Nanobody mutations against a KTSC domain-containing protein

The starting design is a nanobody that lays its CDR3 loop across a KTSC domain-containing protein from Flavobacteriaceae. Every structure and binding effect described here is computed, not measured. Numbering is sequential along each chain and follows no antibody scheme.

Target: MEKYSNKRGNSPITYFQIENNRIIVQFKEGKSYTYSHLKAGRHHVEQMKTLARTGSGLCAYITQNVRFKYD

Starting nanobody: QVQLAETGGGLVQPGGARTLSCAASESITSMNKLGWYRQAPGKPRELVAEITSSGKTTYGDSLKGRFTISRDNAANTVNLQMNNLAPEDTALYYCNALRVTTEYMRDYWGQGTQVTVSS

This is the structural model for those sequences.
Amino acid sequence: MEKYSNKRGNSPITYFQIENNRIIVQFKEGKSYTYSHLKAGRHHVEQMKTLARTGSGLCAYITQNVRFKYD
Amino acid sequence: QVQLAETGGGLVQPGGARTLSCAASESITSMNKLGWYRQAPGKPRELVAEITSSGKTTYGDSLKGRFTISRDNAANTVNLQMNNLAPEDTALYYCNALRVTTEYMRDYWGQGTQVTVSS
């Protein structure tokens, strides 16, 4: 898993793992969520990959667009 | 643990109105989003309305214009005004709250309140 930069310092996200058709997001409490092309949709997953690599805005994106769309 | 309690459900005639209320065991000002969802028998749960801490509202695609979500910080409730009810609105209505801190992202759900619109 790759470390989330957390550029603003206020996100609960700690790590992520990018795979071709999904992204796995790990939170500081230890829980992980998987967002797949199938369940969350390709466009959301690809945007999440971008935000994960940027290190800002990923948690807000999840809560706004894919809140319950994890595996 | 945040507890949510819905009230205001019951039987209503077509064309009628109803207000649902959701009381929270902790301050709703600590929640990033508050909302109402519904589930009819044999259907998936769907968004009815949500309101952010800044007051921005979002409604389900087919419900815009008939339903209004509001929050009352003094009463510590989130409310759903439903107007012009139809049999298609018959469902179990759930209150939901989202809290995001520097430690976690967590959803809280109420037990639900039944709204039944007579056919």

In CDR3, the binder's Met105 rests against target Phe27, in a strand, and Ile62 and Thr63, in a helix. Nearby CDR3 residues meet the target's loops at Asn10, Pro12, Lys28 and Glu29. Target Arg67 forms salt bridges with the binder's Glu50 and Asp107 and a hydrogen bond with its Asn96, while the binder's framework residues Tyr37 and Trp109 lie against target Phe68.

All mutations are in the binder, and in CDR3 unless noted. Each round is made from, and compared with, the baseline, meaning the best design so far.

1. Q: What does Glu103→Tyr do? A: The variant is predicted to bind better and becomes the baseline. Glutamate forms a salt bridge with target Lys28. Tyrosine gives that up but lies against both Lys28 and Glu29, keeping the backbone-to-backbone hydrogen bond with Glu29. A broad ring covering the carbon stems of these side chains may be worth more than an exposed charge pair.

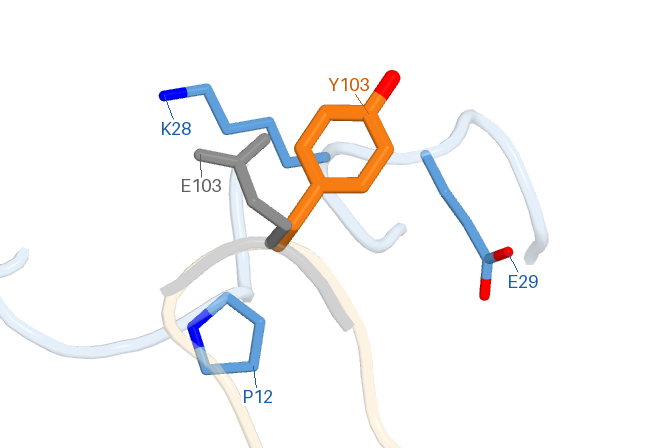
Glu103→Tyr beside target Pro12, Lys28 and Glu29, with the old side chain gray, the new one orange and target residues blue. Dashes in these pictures mark polar contacts in a single prediction; the text counts only contacts that most of the models share.

2. Q: How do Thr101→Ser and Asp107→Glu fare together? A: They rank far worse, and the baseline stays. Thr101 only grazes target Asn10 and Pro12, whereas Asp107 pairs with target Arg67 and touches Phe68. The variant cannot be placed reliably on the target. Both mutations are conservative, so length or branching may matter here, but their effects cannot be separated.

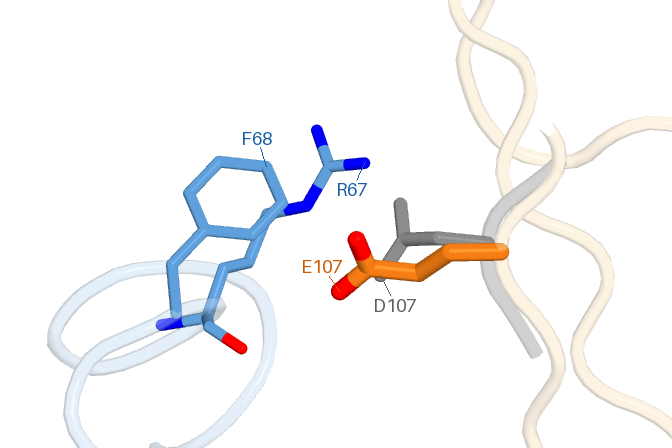
Asp107→Glu with target Arg67 and Phe68.

3. Q: What follows from Leu98→Met with Tyr103→Phe? A: Predicted binding is worse, so neither is kept. Methionine meets target Thr63 and Arg67 as leucine does, and phenylalanine preserves tyrosine's contacts with target Lys28 and Glu29, backbone hydrogen bond included. The contacts do not explain the decline. A more flexible chain at 98 or the missing hydroxyl at 103 could contribute.

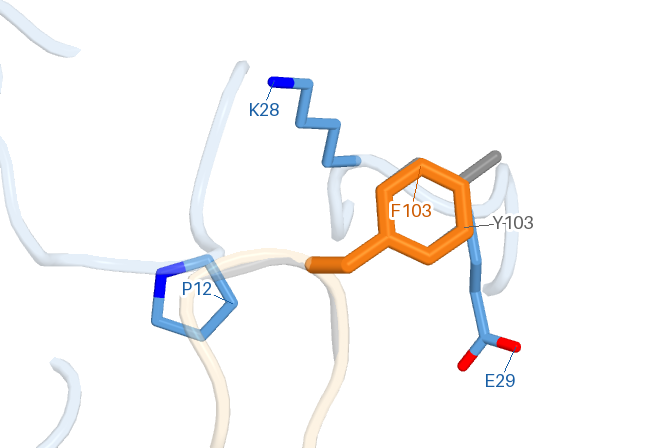
Tyr103→Phe near target Pro12, Lys28 and Glu29.

4. Q: How does Leu98→Phe with Thr101→Gln compare? A: It ranks far worse and is dropped. The mutations put a ring where leucine meets target Thr63 and Arg67, and a longer polar chain where threonine skims target Asn10 and Pro12. No trustworthy complex emerges. Thr101 also changes in round 2, which raises a suspicion without settling it.

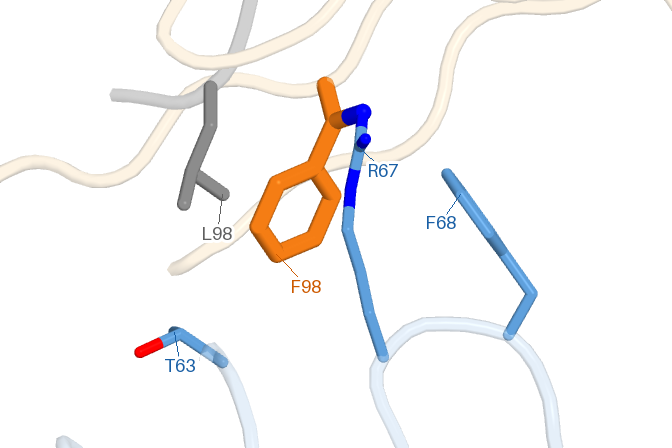
Leu98→Phe alongside target Thr63, Arg67 and Phe68.

5. Q: What about Leu98→Ile with Tyr103→Phe? A: This pair is predicted to bind far worse and is discarded. The model no longer settles on a position for the binder. Round 3 shares Phe103 and retains its pose, so isoleucine probably accounts for the extra damage. Branching next to the backbone may suit the space by target Thr63 and Arg67 poorly.

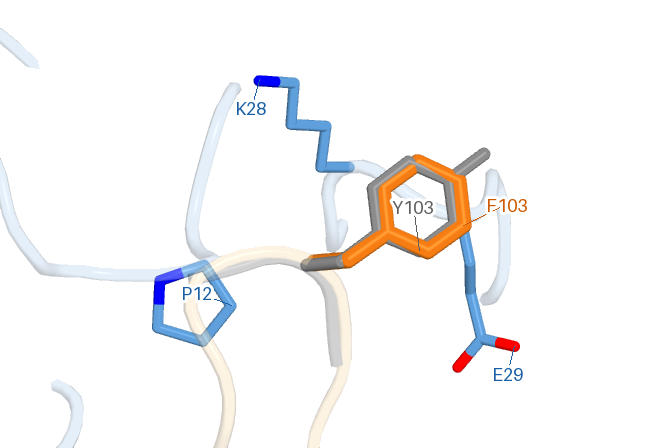
Tyr103→Phe with target Pro12, Lys28 and Glu29.

6. Q: What happens with Asp107→Ala alone? A: The design ranks far worse, leaving the baseline unchanged. Alanine cannot make aspartate's salt bridge to target Arg67 and offers less surface to target Phe68. The pose becomes uncertain, which suggests that this particular baseline depends on the aspartate.

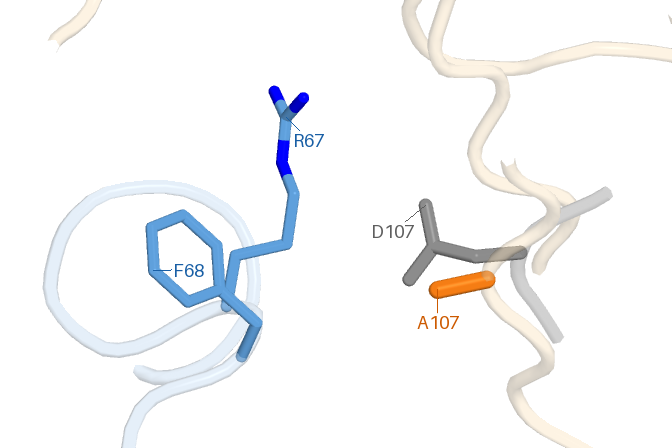
Asp107→Ala beside target Arg67 and Phe68.

7. Q: How do Thr29→Leu in CDR1, Leu98→Phe and Tyr104→Met fare? A: They rank about the same and are not adopted. Binder position 29 has no lasting target contact either way. Phe98 still meets target Thr63 and Arg67, and Met104 still meets target Glu29. The binder's Val100 loses its packing with target Pro12, and its Arg106 nears the similarly charged target Lys31. Phenylalanine evidently can fit at 98, which points further toward Gln101 in round 4.

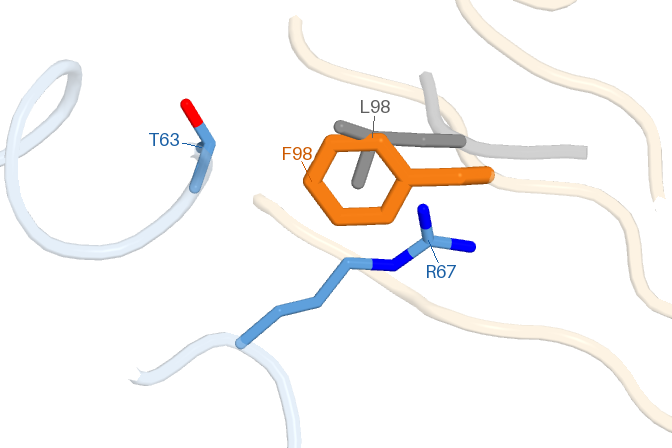
Leu98→Phe with target Thr63 and Arg67.

8. Q: What comes of Val100→Phe, Tyr103→Glu and Met105→Leu? A: The trio is predicted to bind far worse and is set aside, with no dependable pose. It undoes round 1, enlarges the side chain by target Pro12, and shortens the one reaching target Phe27, Ile62 and Thr63. The starting design docks with Glu103, so the other mutations probably contribute, in unknown shares.

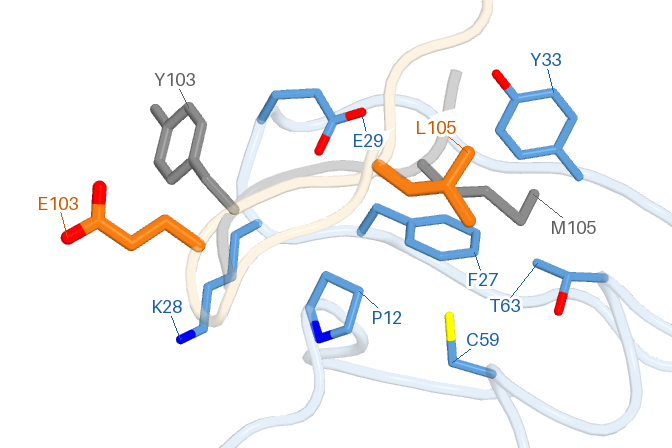
Met105→Leu and Tyr103→Glu among target Pro12, Phe27, Lys28, Glu29, Tyr33 and Thr63.

9. Q: Where do Leu98→Glu and Tyr103→His leave the design? A: It ranks far worse, and the baseline holds. No reliable placement is found. Glutamate might pair with target Arg67, but it replaces a nonpolar contact with a charge that is costly to bury. Histidine offers target Lys28 and Glu29 a smaller, more polar ring. Either could be responsible.

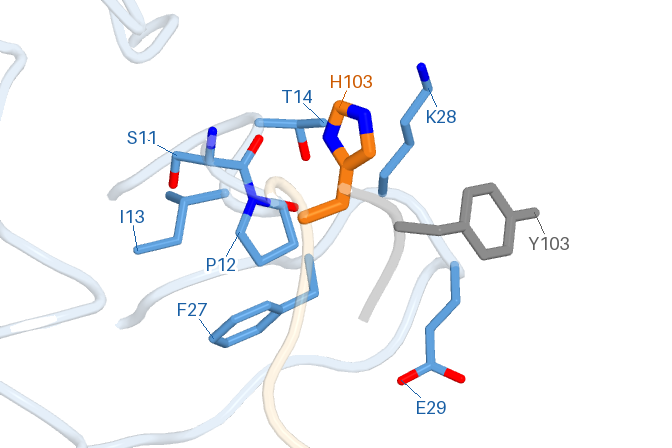
Tyr103→His near target Pro12, Lys28 and Glu29, with the variant laid onto the earlier design's pose.

10. Q: What is the effect of Leu98→Ala, Val100→Ile and Tyr103→Phe? A: Predicted binding is far worse, and all are dropped. Alanine removes most of the side chain that meets target Thr63 and Arg67, while isoleucine adds bulk by target Pro12. The binder's position becomes unclear. Since Phe103 allows a pose in round 3, the change at 98 or 100 is the likelier cause.

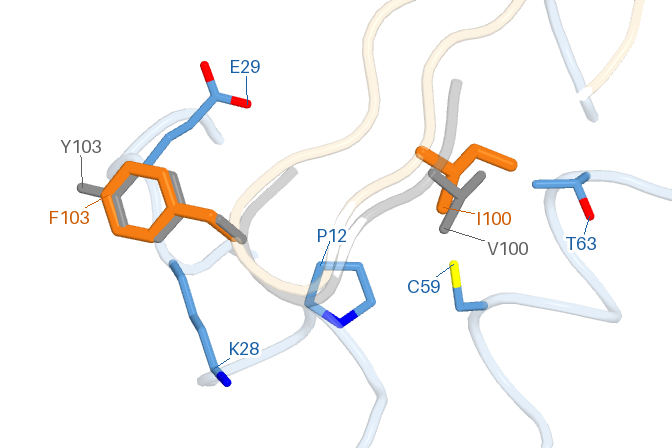
Tyr103→Phe and Val100→Ile with target Pro12, Lys28, Glu29, Cys59 and Thr63.

11. Q: What do Ile28→Val in CDR1, Lys56→Arg in CDR2 and Leu98→Phe do? A: The ranking is essentially unchanged, so the baseline stays. Binder positions 28 and 56 make no persistent target contact before or after, and Phe98 takes over leucine's contacts with target Thr63 and Arg67. As in round 7, the ring seems tolerated without a clear advantage.

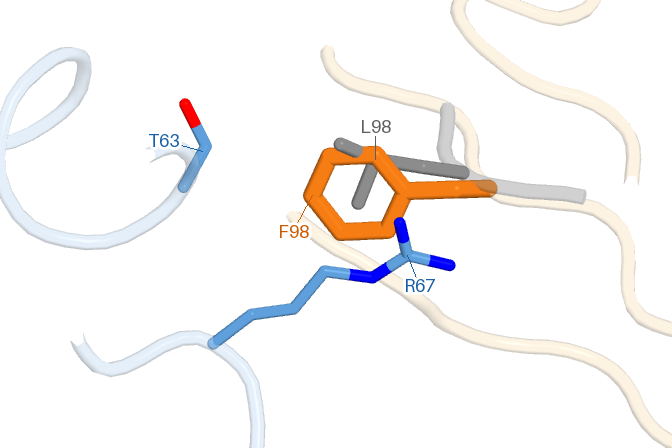
Leu98→Phe next to target Thr63 and Arg67.

12. Q: How does Arg106→Glu fare? A: It is predicted to bind worse and is not kept. Arginine forms a salt bridge with target Glu29, whereas glutamate only brushes target Lys31. Reversing the charge apparently sacrifices a useful pairing without establishing a replacement.

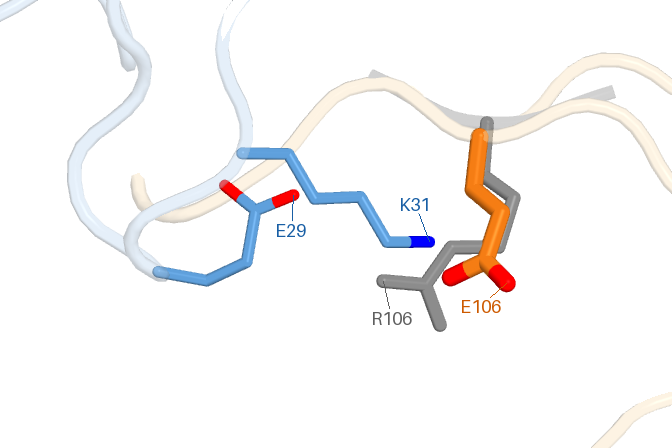
Arg106→Glu with target Glu29 and Lys31.

13. Q: What results from Leu98→Phe, Tyr104→Met and Asp107→Ala? A: The combination ranks better and becomes the baseline. Phe98 and Met104 keep their predecessors' partners. Ala107 still touches target Phe68 but loses the salt bridge to target Arg67. The binder's Asn96 trades its hydrogen bond to Arg67 for contact with Phe68, and its Lys33 now lies against Arg67. Binder Val100 and Met105 lose their packing with target Pro12 and Thr63, respectively, while binder Arg106 approaches target Lys31. Given round 6, alanine's effect depends on its surroundings: with Phe98 and Met104 present, close packing may replace the polar network around Arg67. No single mutation can take the credit.

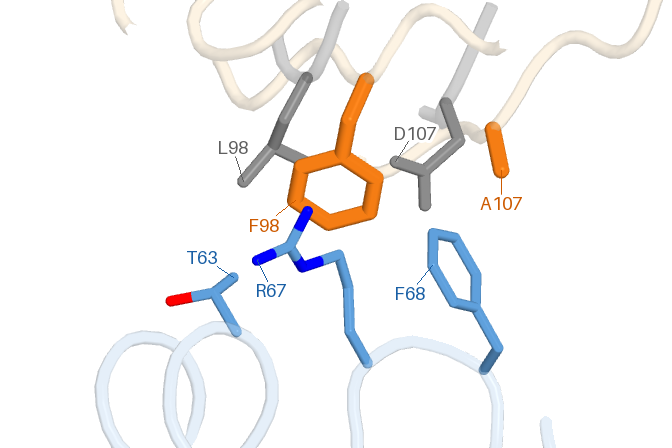
Leu98→Phe and Asp107→Ala around target Thr63, Arg67 and Phe68.

14. Q: How do Phe98→Tyr, Arg106→Lys and Ala107→Met compare? A: They rank far worse and are discarded. The mutations add a hydroxyl by target Thr63 and Arg67, shorten the positive side chain paired with target Glu29, and add bulk by target Phe68. Crowding is plausible, but without a credible pose the cause stays open.

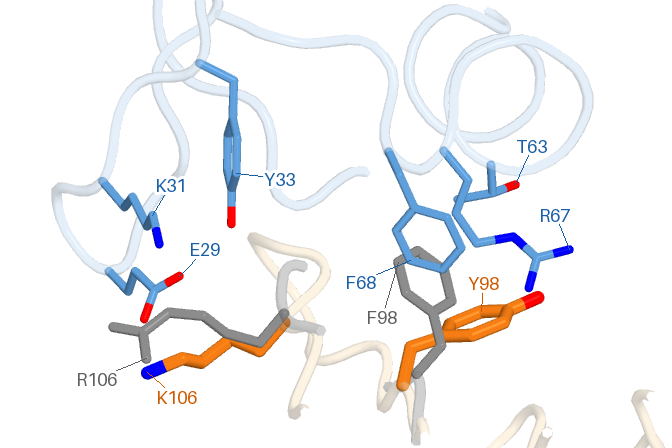
Phe98→Tyr and Arg106→Lys near target Glu29, Lys31, Thr63 and Arg67, with the variant laid onto the earlier design's pose.

15. Q: What about Asn96→Ile with Met104→Asn? A: The variant is predicted to bind far worse, and the baseline stands. A branched nonpolar group replaces the amide beside target Phe68, and a short polar group replaces the methionine against target Glu29. The complex cannot be modelled with confidence. Tyrosine and methionine both serve at 104, so asparagine may offer too little surface, though Ile96 could equally be at fault.

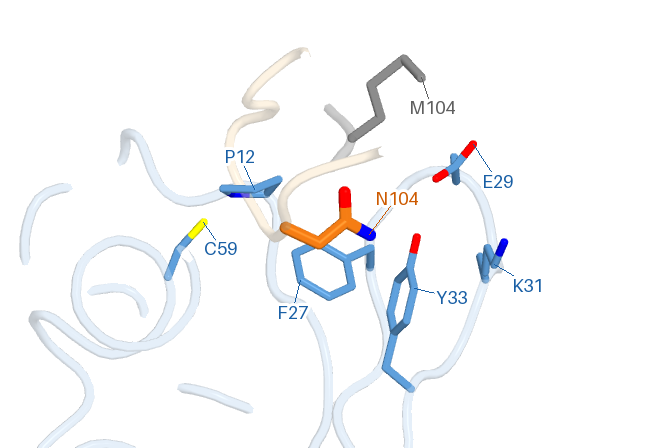
Met104→Asn near target Phe27, Glu29 and Lys31, with the variant laid onto the earlier design's pose.

16. Q: What do Met31→Phe in CDR1 and Val100→Leu bring? A: Predicted binding is better, and both join the baseline. Valine only grazes target Cys59 and Thr63, whereas the longer leucine sits firmly against these helix residues. That is the likelier source of the gain, as binder position 31 has no stable target contact either way, but an indirect effect of Phe31 is possible.

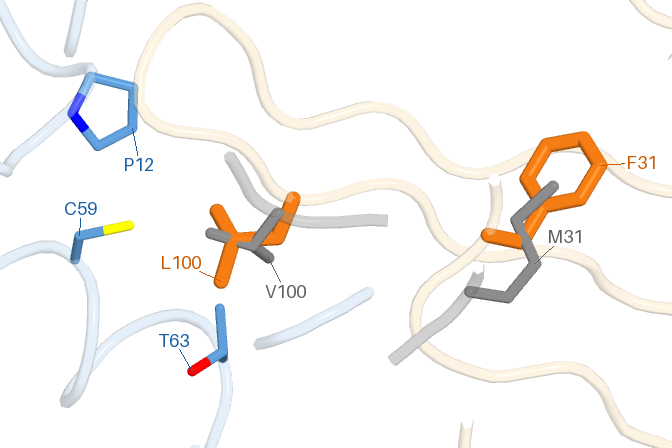
Val100→Leu and Met31→Phe with target Pro12, Cys59 and Thr63.

17. Q: How does Thr102→Tyr with Tyr103→Leu turn out? A: It ranks far worse and is dropped, with no convincing pose. Thr102 lightly touches target Asn10, Ser11, Pro12 and Lys28, where a large ring may not fit. Leucine also removes the ring covering target Lys28 and Glu29. The two effects cannot be told apart.

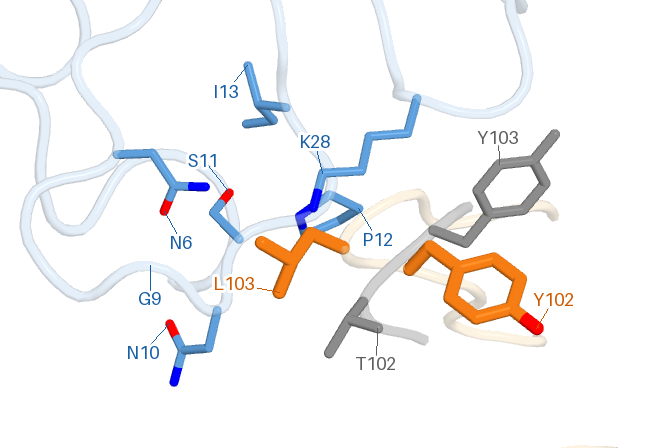
Tyr103→Leu and Thr102→Tyr near target Asn10, Ser11, Pro12 and Lys28, with the variant laid onto the earlier design's pose.

18. Q: What follows from Thr102→Ser, Met105→Leu and Ala107→Val? A: The design is predicted to bind far worse, so none is kept. Ser102 retains threonine's light contacts, Val107 still meets target Phe68, and binder Arg106 no longer sits close to target Lys31. The clearest loss is at 105. In this baseline, methionine reaches target Phe27, Tyr33 and Ile62, while leucine fits against Phe27 alone, though its backbone hydrogen bond to Tyr33 survives. Methionine's reach probably matters, as round 8 also hints, but neither round isolates it.

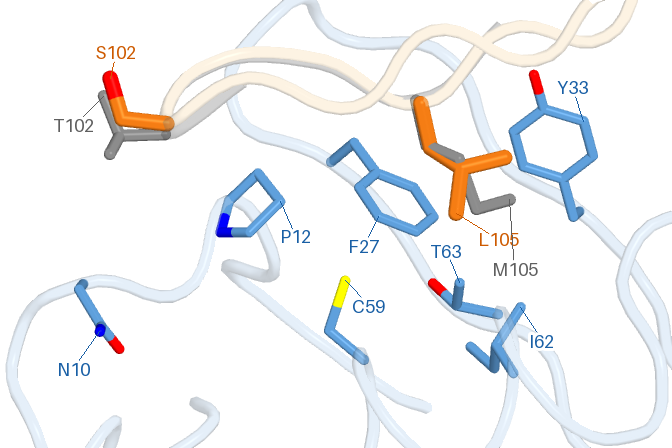
Met105→Leu and Thr102→Ser with target Asn10, Pro12, Phe27, Tyr33 and Ile62.

19. Q: What does Thr101→Val do alone? A: It ranks far worse, and the baseline stays. Threonine merely brushes target Pro12, yet replacing its hydroxyl with a methyl leaves the pose unresolved. Target contacts do not explain this. Serine and glutamine also appear in far worse variants, so the loop's shape may need threonine's hydroxyl and branching together.

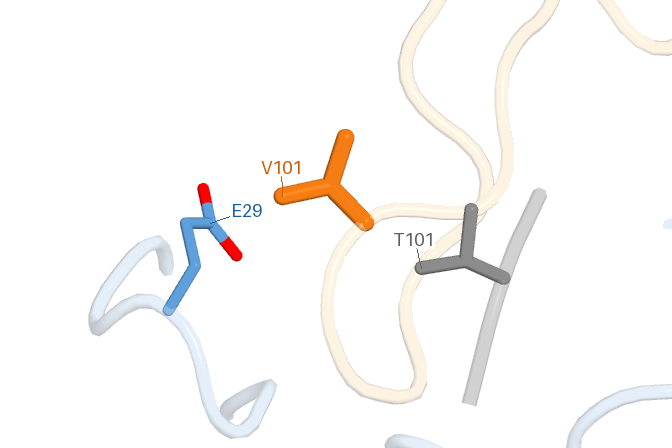
Thr101→Val and target Glu29, with the variant laid onto the earlier design's pose.

The best design comes from round 16. It carries Met31→Phe, Leu98→Phe, Val100→Leu, Glu103→Tyr, Tyr104→Met and Asp107→Ala, ranks far better than the start, and has a confidently predicted interface.

Final nanobody: QVQLAETGGGLVQPGGARTLSCAASESITSFNKLGWYRQAPGKPRELVAEITSSGKTTYGDSLKGRFTISRDNAANTVNLQMNNLAPEDTALYYCNAFRLTTYMMRAYWGQGTQVTVSS

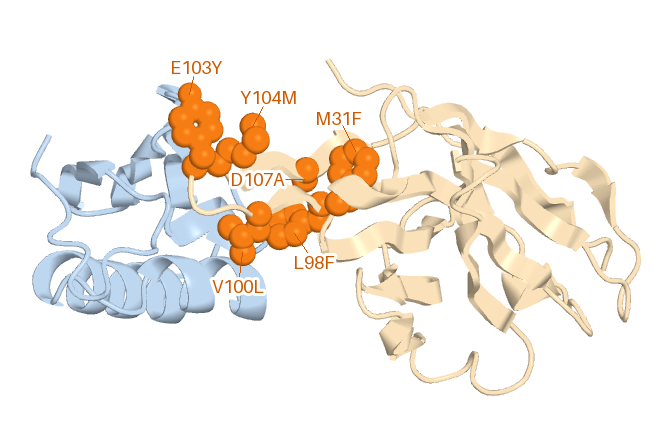
The whole final complex, with the target pale blue, the binder pale orange and the side chains that differ from the start as orange spheres.

For this target, the predictions favor a CDR3 with closely fitted, largely nonpolar side chains. Binder position 105 appears to need methionine's reach toward target Phe27, Tyr33 and Ile62. Along the target's helix, leucine suits binder position 100, against Cys59 and Thr63, and phenylalanine or leucine suits 98, between Thr63 and Arg67. At the target's Lys28 and Glu29, the favored binder residues are tyrosine at 103, with its backbone hydrogen bond, a sizeable side chain at 104, and arginine at 106 for the salt bridge. The binder's Glu50 pairs with target Arg67 and its Tyr37 and Trp109 flank target Phe68 in both the starting and final designs, though none is tested by mutation.

The predictions argue against replacing the binder's Thr101, making 106 acidic, or removing Asp107 on its own, since alanine there is favored only alongside Phe98 and Met104. More tentatively, because the evidence comes from combined mutations, they discourage leucine at 105, large side chains at 102 or 107, and small, charged or beta-branched ones at 98.